# Side-chain chemistry at a nanobody interface with a LacI family regulator

A binder to this site on a Burkholderiales LacI family transcriptional regulator must cover exposed proline, valine and leucine side chains that lie among acidic, basic and polar ones. Burying the nonpolar surface is favorable, but stripping water from its charged neighbors is costly unless they find new partners.

Target sequence: MSEMFNPPHPGETLREDVLPSLGLQVGEVADQLGVSRVTFSRVLNGRAGISPEMALRLEKWLGEERGGSAAAWLAQQAAYDLWQARKASKGRIARVKRLKTAVNGEGLALTM

Starting nanobody: QVQLVESGGGLVQAGGSLRLSCAASGFTFSFNIFWWYRQAPGKEREWVAAISSGGRRTWYADSVKGRFTISRDNAKNTVYLQMNSLKPEDTAVYYCNVLVYSEEELIEDYWGQGTQVTVSA

In silico complex, binder last:
Amino acid sequence: MSEMFNPPHPGETLREDVLPSLGLQVGEVADQLGVSRVTFSRVLNGRAGISPEMALRLEKWLGEERGGSAAAWLAQQAAYDLWQARKASKGRIARVKRLKTAVNGEGLALTM
Amino acid sequence: QVQLVESGGGLVQAGGSLRLSCAASGFTFSFNIFWWYRQAPGKEREWVAAISSGGRRTWYADSVKGRFTISRDNAKNTVYLQMNSLKPEDTAVYYCNVLVYSEEELIEDYWGQGTQVTVSA
Repeated sequence: MSEMFNPPHPGETLREDVLPSLGLQVGEVADQLGVSRVTFSRVLNGRAGISPEMALRLEKWLGEERGGSAAAWLAQQAAYDLWQARKASKGRIARVKRLKTAVNGEGLALTM
Repeated sequence: QVQLVESGGGLVQAGGSLRLSCAASGFTFSFNIFWWYRQAPGKEREWVAAISSGGRRTWYADSVKGRFTISRDNAKNTVYLQMNSLKPEDTAVYYCNVLVYSEEELIEDYWGQGTQVTVSA
């Protein structure tokens, strides 16, 4: 799959696409997820990422019919993090040398 | 300081229309999601409608779908609720609600004082 240009933080997806139709206040949602209001607010504001545990909480809370799997939330978080890392570390990554082996490449196998 | 002021309520006969306004100040209007809620006498407050920060997505409670329209005008810092085909059961105090956030602060809920809508049979 091609990398998305400037993918949104998953907190934006929650804030803009999930919360508005629920008719619940942020504190009520935090209670249903079993986390503090502060913890949930940080995710919504983009100051904290979706942890694996939060992803599992969201999966159970929304159910398959209303939301994505834990893996889908983590994939969105990873896409966001990768995009941000590319911008922030462009110069440092440019210094990484291309793989060179002590042999001419014969017998080298990559495990996938 | 965040302030929401609702207006446009009143008495109307069943089948009529009203347009509610929510004038907002004290925060960057274009970054926030807005909701309308209502509370009838003796009942719990219920959600009515929501609009995304850009105004492109809207959501409605089943009880008002097709009759009510939420909109926003970011240039005027105002959210609207157009209410058509009003029924006596729409009688309530209508509240505008916003969730305000910033990069440095906790997210806070803010509410207006409400505007009364009364629909007579």

All structures and binding effects here are computed, with no experimental measurement behind them. Numbering is sequential along each chain, not by an antibody scheme.

Initially, binder I33 and W35 in CDR1 and A50 and W59 in CDR2 surround target P20, while CDR3 reaches target V26 and the helix spanning R37 to N45. Each design derives from the best so far, called the parent.

## R57E and D109L

R57E reverses a CDR2 charge paired with target D17, and D109L replaces a CDR3 aspartate grazing target Q25, V26 and R37. The pair is predicted to weaken binding. No reliable pose emerges, possibly because glutamate repels D17, and the starting design remains the parent.

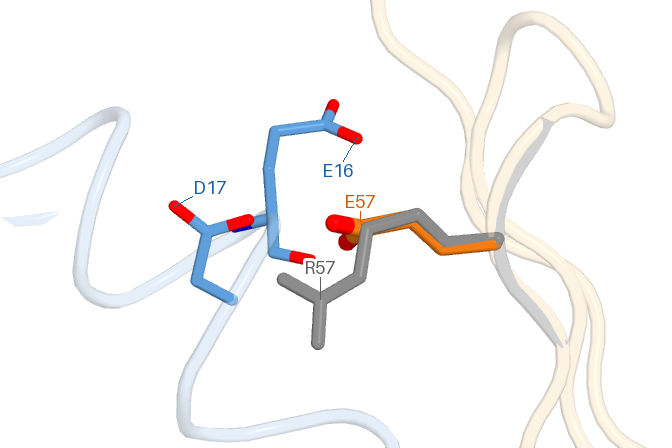
R57E overlaid on the parent's pose near target E16 and D17, with the old side chain gray, the new orange and target residues blue. Each close-up shows one of several predicted models, with close polar atoms joined by dashes; the text counts only contacts that most of the models share.

## W59Y and I107Y

W59Y shrinks the ring lying on target P20 and S21. I107Y replaces a CDR3 residue touching target S41 and L44, whose backbone bonds to R37. Think of the pair as a large upgrade to predicted binding, and the new parent.

Binder Y59 keeps its packing and hydrogen-bonds to the target E16 backbone. Binder Y107 covers target S41, L44 and N45, bonding to N45 and, through its backbone, S41. Tyrosine plausibly suits this partly polar patch, although neither substitution is tested alone.

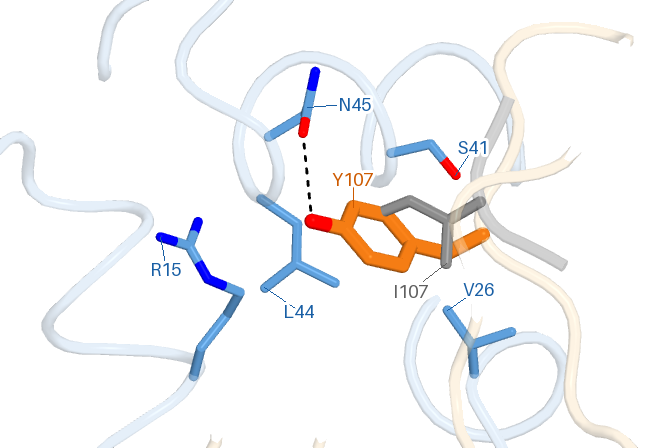
I107Y beside target S41, L44 and N45.

## E105R and L106Y

In CDR3, E105R reverses a charge skimming target S41, and L106Y enlarges a leucine resting on target R37 and V38. On this prediction, they would make binding much weaker. The pose is uncertain; nearby target arginines may disfavor another positive charge.

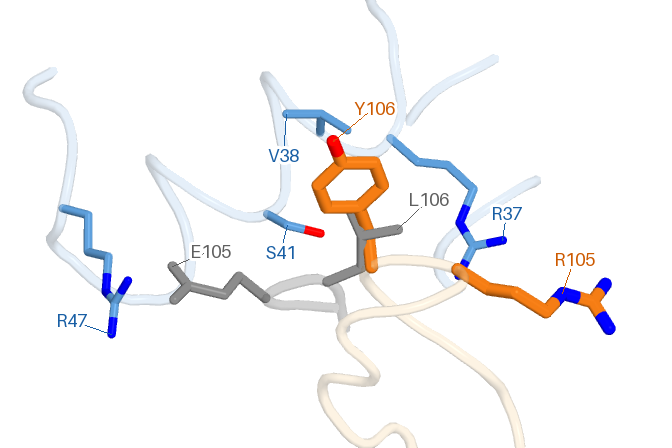
L106Y and E105R overlaid on the parent's pose near target R37, V38, S41 and R47.

## E105Y and D109H

E105Y removes the same glutamate near target S41, while D109H replaces a residue touching target Q25 and bonded to the V26 backbone. Following these substitutions, the modelled complex shows greatly impaired binding. Binder H109 keeps those contacts, but Y105 finds no stable partner and the pose shifts. Losing two acids near a basic helix may contribute.

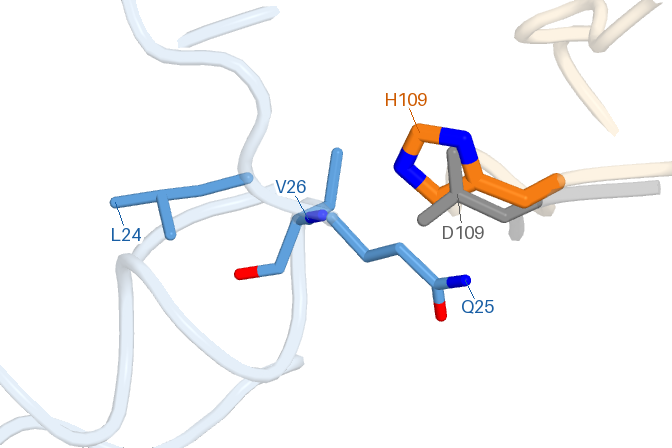
D109H beside target L24, Q25 and V26.

## I33E, S52R and E105S

I33E puts charge where isoleucine meets target R15 and P20, S52R replaces a CDR2 serine bonded to target E16, and E105S shortens the residue near target S41. Together they sharply weaken predicted binding. No dependable pose results; burying a carboxylate against proline is one possible cost.

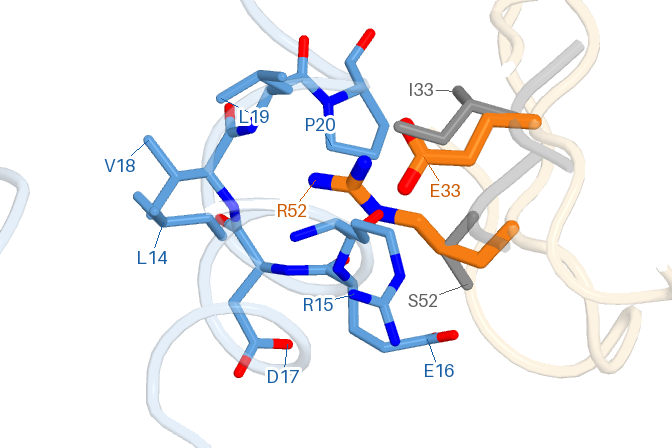
S52R and I33E overlaid on the parent's pose near target R15, E16 and P20.

## L99F, Y101S and Y107D

L99F, Y101S and Y107D alter CDR3 residues that contact, respectively, target V26, N45 and the S41/L44/N45 patch. Think of them as a major downgrade to computed binding. The binder cannot be placed reliably, perhaps because two rings covering the target helix are gone.

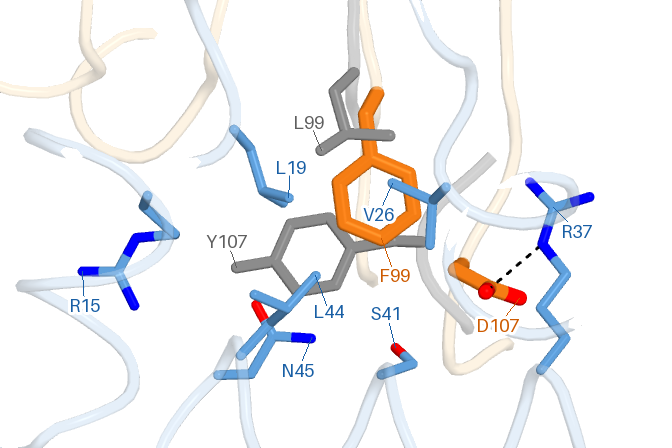
Y107D and L99F with target V26, S41, L44 and N45.

## G55Y, Y59L and L99Y

G55Y adds CDR2 bulk at the edge of target E16, Y59L removes the ring over target P20 and S21, and L99Y enlarges the residue on target V26. On this prediction, binding would be far weaker. With no trustworthy pose, contacts cannot identify the cause.

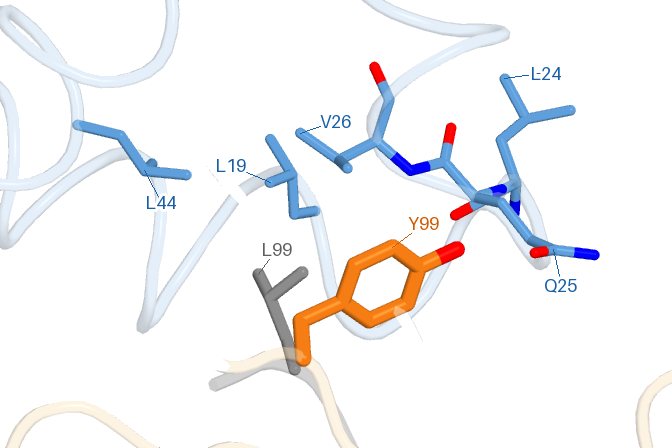
L99Y overlaid on the parent's pose near target L19, V26 and L44.

## G54D and Y101F

G54D replaces a CDR2 glycine whose backbone bonds to target E16, and Y101F removes the hydroxyl from a ring against target N45. Following both, the modelled complex shows impaired binding. Binder F101 still touches N45, but D54 and S52 lack the former bonds to E16. Aspartate may sit poorly in a turn facing another acid.

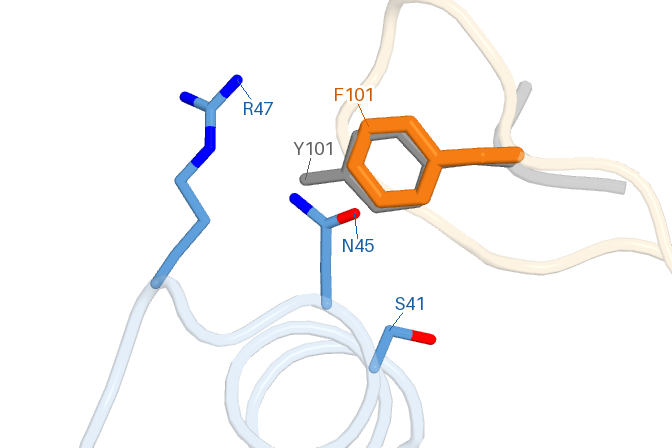
Y101F beside target S41, N45 and R47.

## G55D, R56Y and Y59W

Within CDR2, G55D adds an acid near target E16, R56Y removes a salt bridge to target E12, and Y59W restores tryptophan over target P20 and S21. The combination weakens predicted binding. Binder W59 retains the packing, while D55 and Y56 make no lasting contact. A more negative loop probably matches this acidic stretch less well.

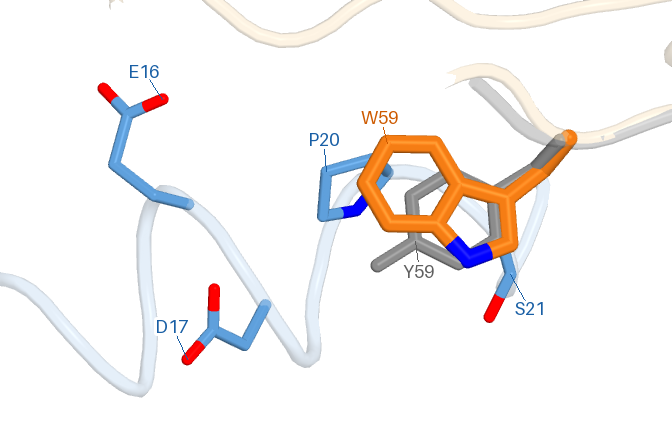
Y59W beside target E16, D17, P20 and S21.

## S52R and Y59W

S52R replaces the serine bonded to target E16, and Y59W again enlarges the ring on target P20 and S21. Think of this as a downgrade to predicted binding. Binder R52 gains salt bridges to target E12 and D17, but binder Y37 and G54 lose hydrogen bonds to target G23 and E16. The new ion pairs may not repay the cost of accommodating larger residues.

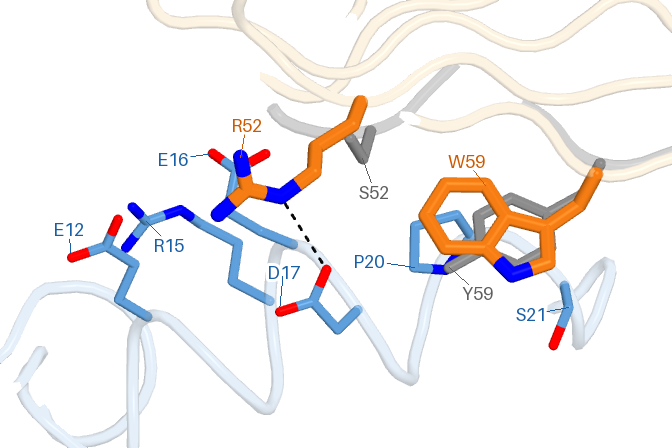
Y59W and S52R with target E12, E16, D17 and P20.

## S53G and Y107K

S53G deletes a CDR2 side chain that touches target R15 and bonds to E16; Y107K replaces the ring on target S41, L44 and N45. On this prediction, they would make binding much weaker. The pose is unresolved, but a flexible cation seems a poor replacement for a broad ring beside target arginines.

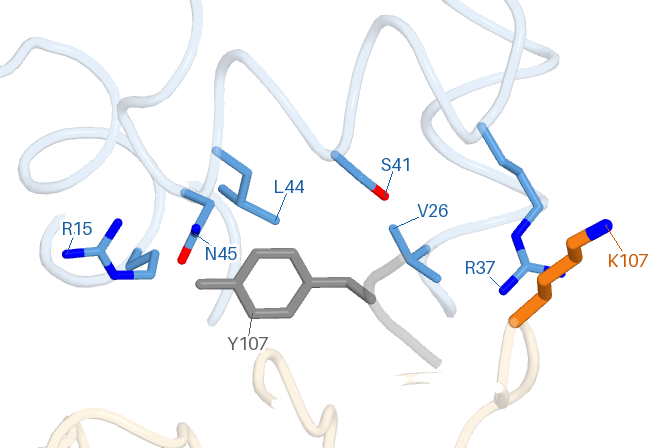
Y107K overlaid on the parent's pose near target R37, S41, L44 and N45.

## S52Y, Y101H and E105Y

S52Y enlarges a partner of target E16, Y101H changes the ring on target N45, and E105Y replaces the acid brushing target S41. Following these substitutions, the complex shows severely impaired binding in the prediction. No pose is secure enough to explain why.

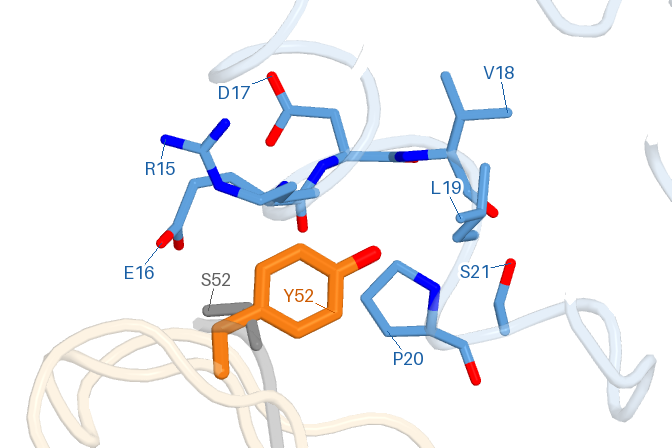
S52Y overlaid on the parent's pose near target E16, D17 and P20.

## I33V, L99W and L106A

I33V trims the residue on target R15 and P20, L99W enlarges one touching only target V26, and L106A shortens one on target R37 and V38. Together they strengthen predicted binding, and all three pass into the new parent.

Binder W99 spans target L19, Q25, V26 and L44, V33 keeps its contacts, and A106 only skims the surface. Binder Y37 now bonds to target Q25 and binder E105 reaches target R42, although S52 loses its bond to target E16. Broader nonpolar coverage by the indole is a plausible explanation, but its share is not isolated.

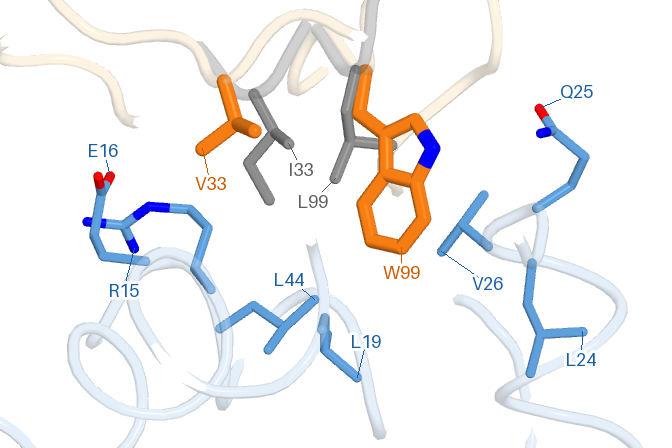
L99W and I33V with target R15, L19, Q25, V26 and L44.

## Y59D and E104N

Y59D exchanges the ring on target P20 and S21 for an acid, and E104N neutralizes a CDR3 residue grazing target V38. Think of them as a steep downgrade to predicted binding. The binder adopts another pose, with D59 only brushing target N6. Aspartate probably cannot cover proline and may be repelled by neighboring target acids.

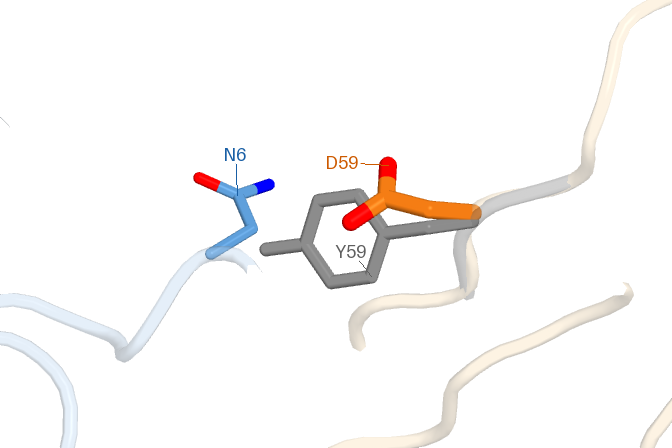
Y59D near target N6, with the parent overlaid on the new pose.

## E105Q and A106S

E105Q neutralizes the glutamate now paired with target R42, while A106S adds a hydroxyl at the fringe of target R37, V38 and S41. On this prediction, binding would be far weaker. The pose changes and neither new residue holds a contact, suggesting that glutamine's similar shape may not compensate for the missing charge.

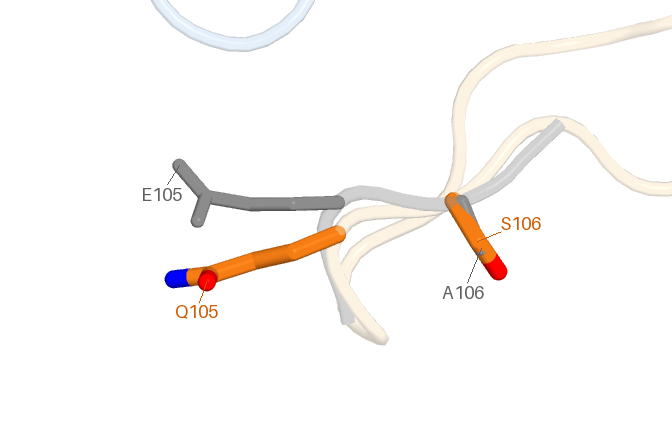
E105Q and A106S, with the parent overlaid on the new pose and no target residue near enough to draw.

## R57L and Y107T

R57L removes a salt bridge to target D17, and Y107T shrinks the residue covering target V26, S41 and L44 and bonded to N45. Following both, the modelled complex shows greatly impaired binding. Binder L57 scarcely reaches the target, T107 keeps only V26 and a bond to S41, and binder E105 releases target R42. Losses in both loops probably contribute.

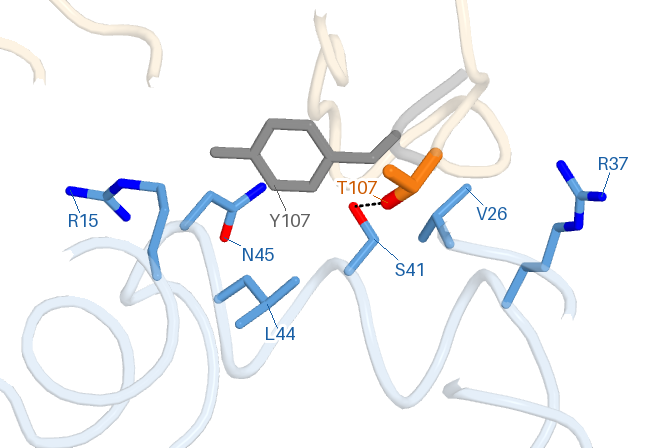
Y107T beside target V26, S41, L44 and N45.

## S52R and E105Y

S52R enlarges a serine now only grazing target E16, and E105Y removes the salt bridge to target R42. The pair markedly weakens predicted binding and leaves the pose uncertain. Lost negative charge may matter beyond that bridge, since designs replacing E105 also fare poorly before it forms.

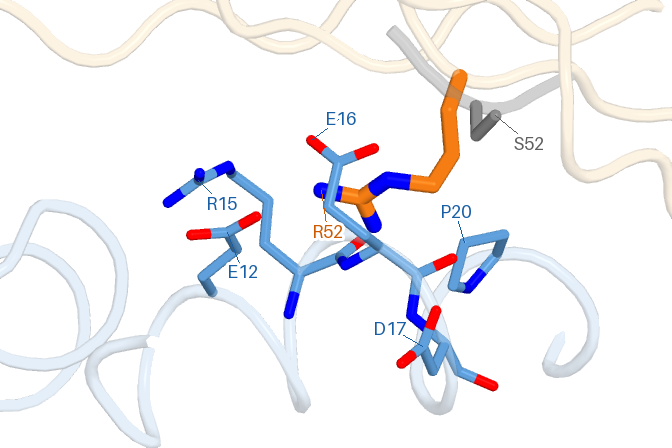
S52R overlaid on the parent's pose near target E12, E16 and D17.

## A106K and Y107F

A106K places a cation where alanine skims target R37, V38 and S41; Y107F removes the hydroxyl from the tyrosine bonded to target N45. Think of the pair as a large downgrade to computed binding. Without a reliable pose, repulsion from R37 and a lost hydrogen bond both remain possible causes.

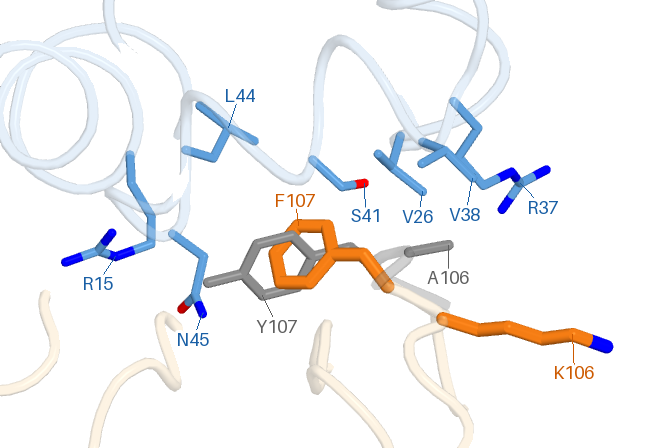
Y107F and A106K overlaid on the parent's pose near target R37, S41 and N45.

## F31K and Y59F

F31K changes a CDR1 residue without a stable target contact. Y59F alters the tyrosine that covers target P20 and S21 and bonds to the E16 backbone. On this prediction, the pair would make binding stronger, and both are kept.

Binder K31 remains unengaged, while F59 gives up the hydrogen bond and lies against target D17, P20 and S21. The ring therefore seems more important than its hydroxyl, although an indirect benefit from K31 cannot be excluded.

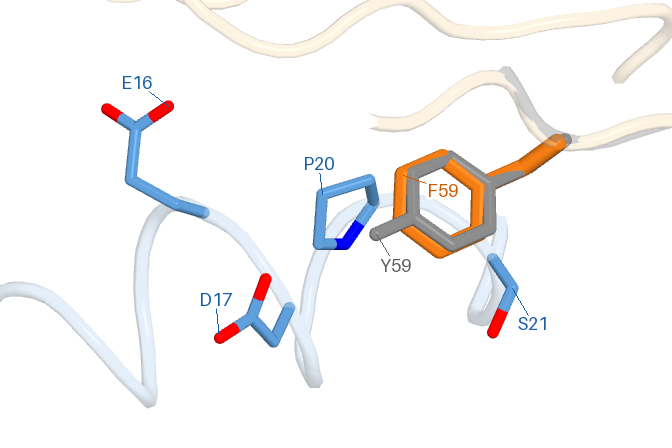
Y59F beside target E16, D17, P20 and S21.

## What the target asks of a binder

The best design carries F31K, I33V, W59F, L99W, L106A and I107Y. Its interface is confidently modelled, and its predicted binding is far better than the starting nanobody's.

Final sequence: QVQLVESGGGLVQAGGSLRLSCAASGFTFSKNVFWWYRQAPGKEREWVAAISSGGRRTFYADSVKGRFTISRDNAKNTVYLQMNSLKPEDTAVYYCNVWVYSEEEAYEDYWGQGTQVTVSA

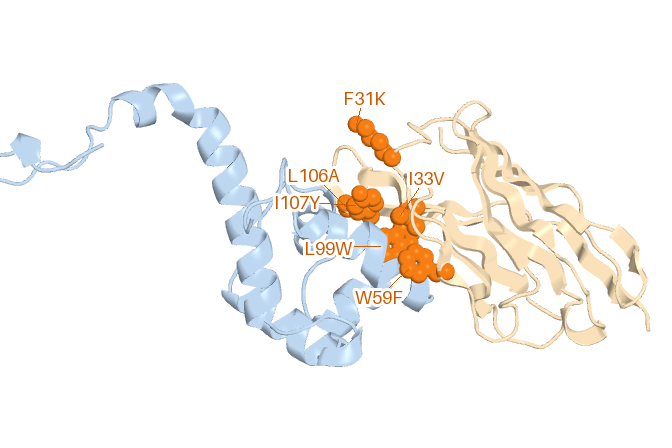
The final complex, with the target pale blue, the binder pale orange and side chains differing from the start as orange spheres.

The predictions favor two packed regions. Binder V33, W35, A50 and F59 enclose target P20, with a six-membered aromatic ring preferred at 59. In CDR3, they favor tryptophan at 99 across target L19, V26 and L44, and tyrosines at 101 and 107 along target S41 and N45. Framework Y37, W47 and W111 cover the intervening target stretch from S21 to Q25.

Around this packing, they favor complementary charges: binder R56 and R57 toward target D17, binder E105 toward target R42 and R47, and binder E108 toward target R37. They disfavor added acids in CDR2, cations at 105 to 107, loss of E105, bulk at 52, and nonaromatic residues at 59 or 107. Because every design combines substitutions, these positional preferences remain inferences.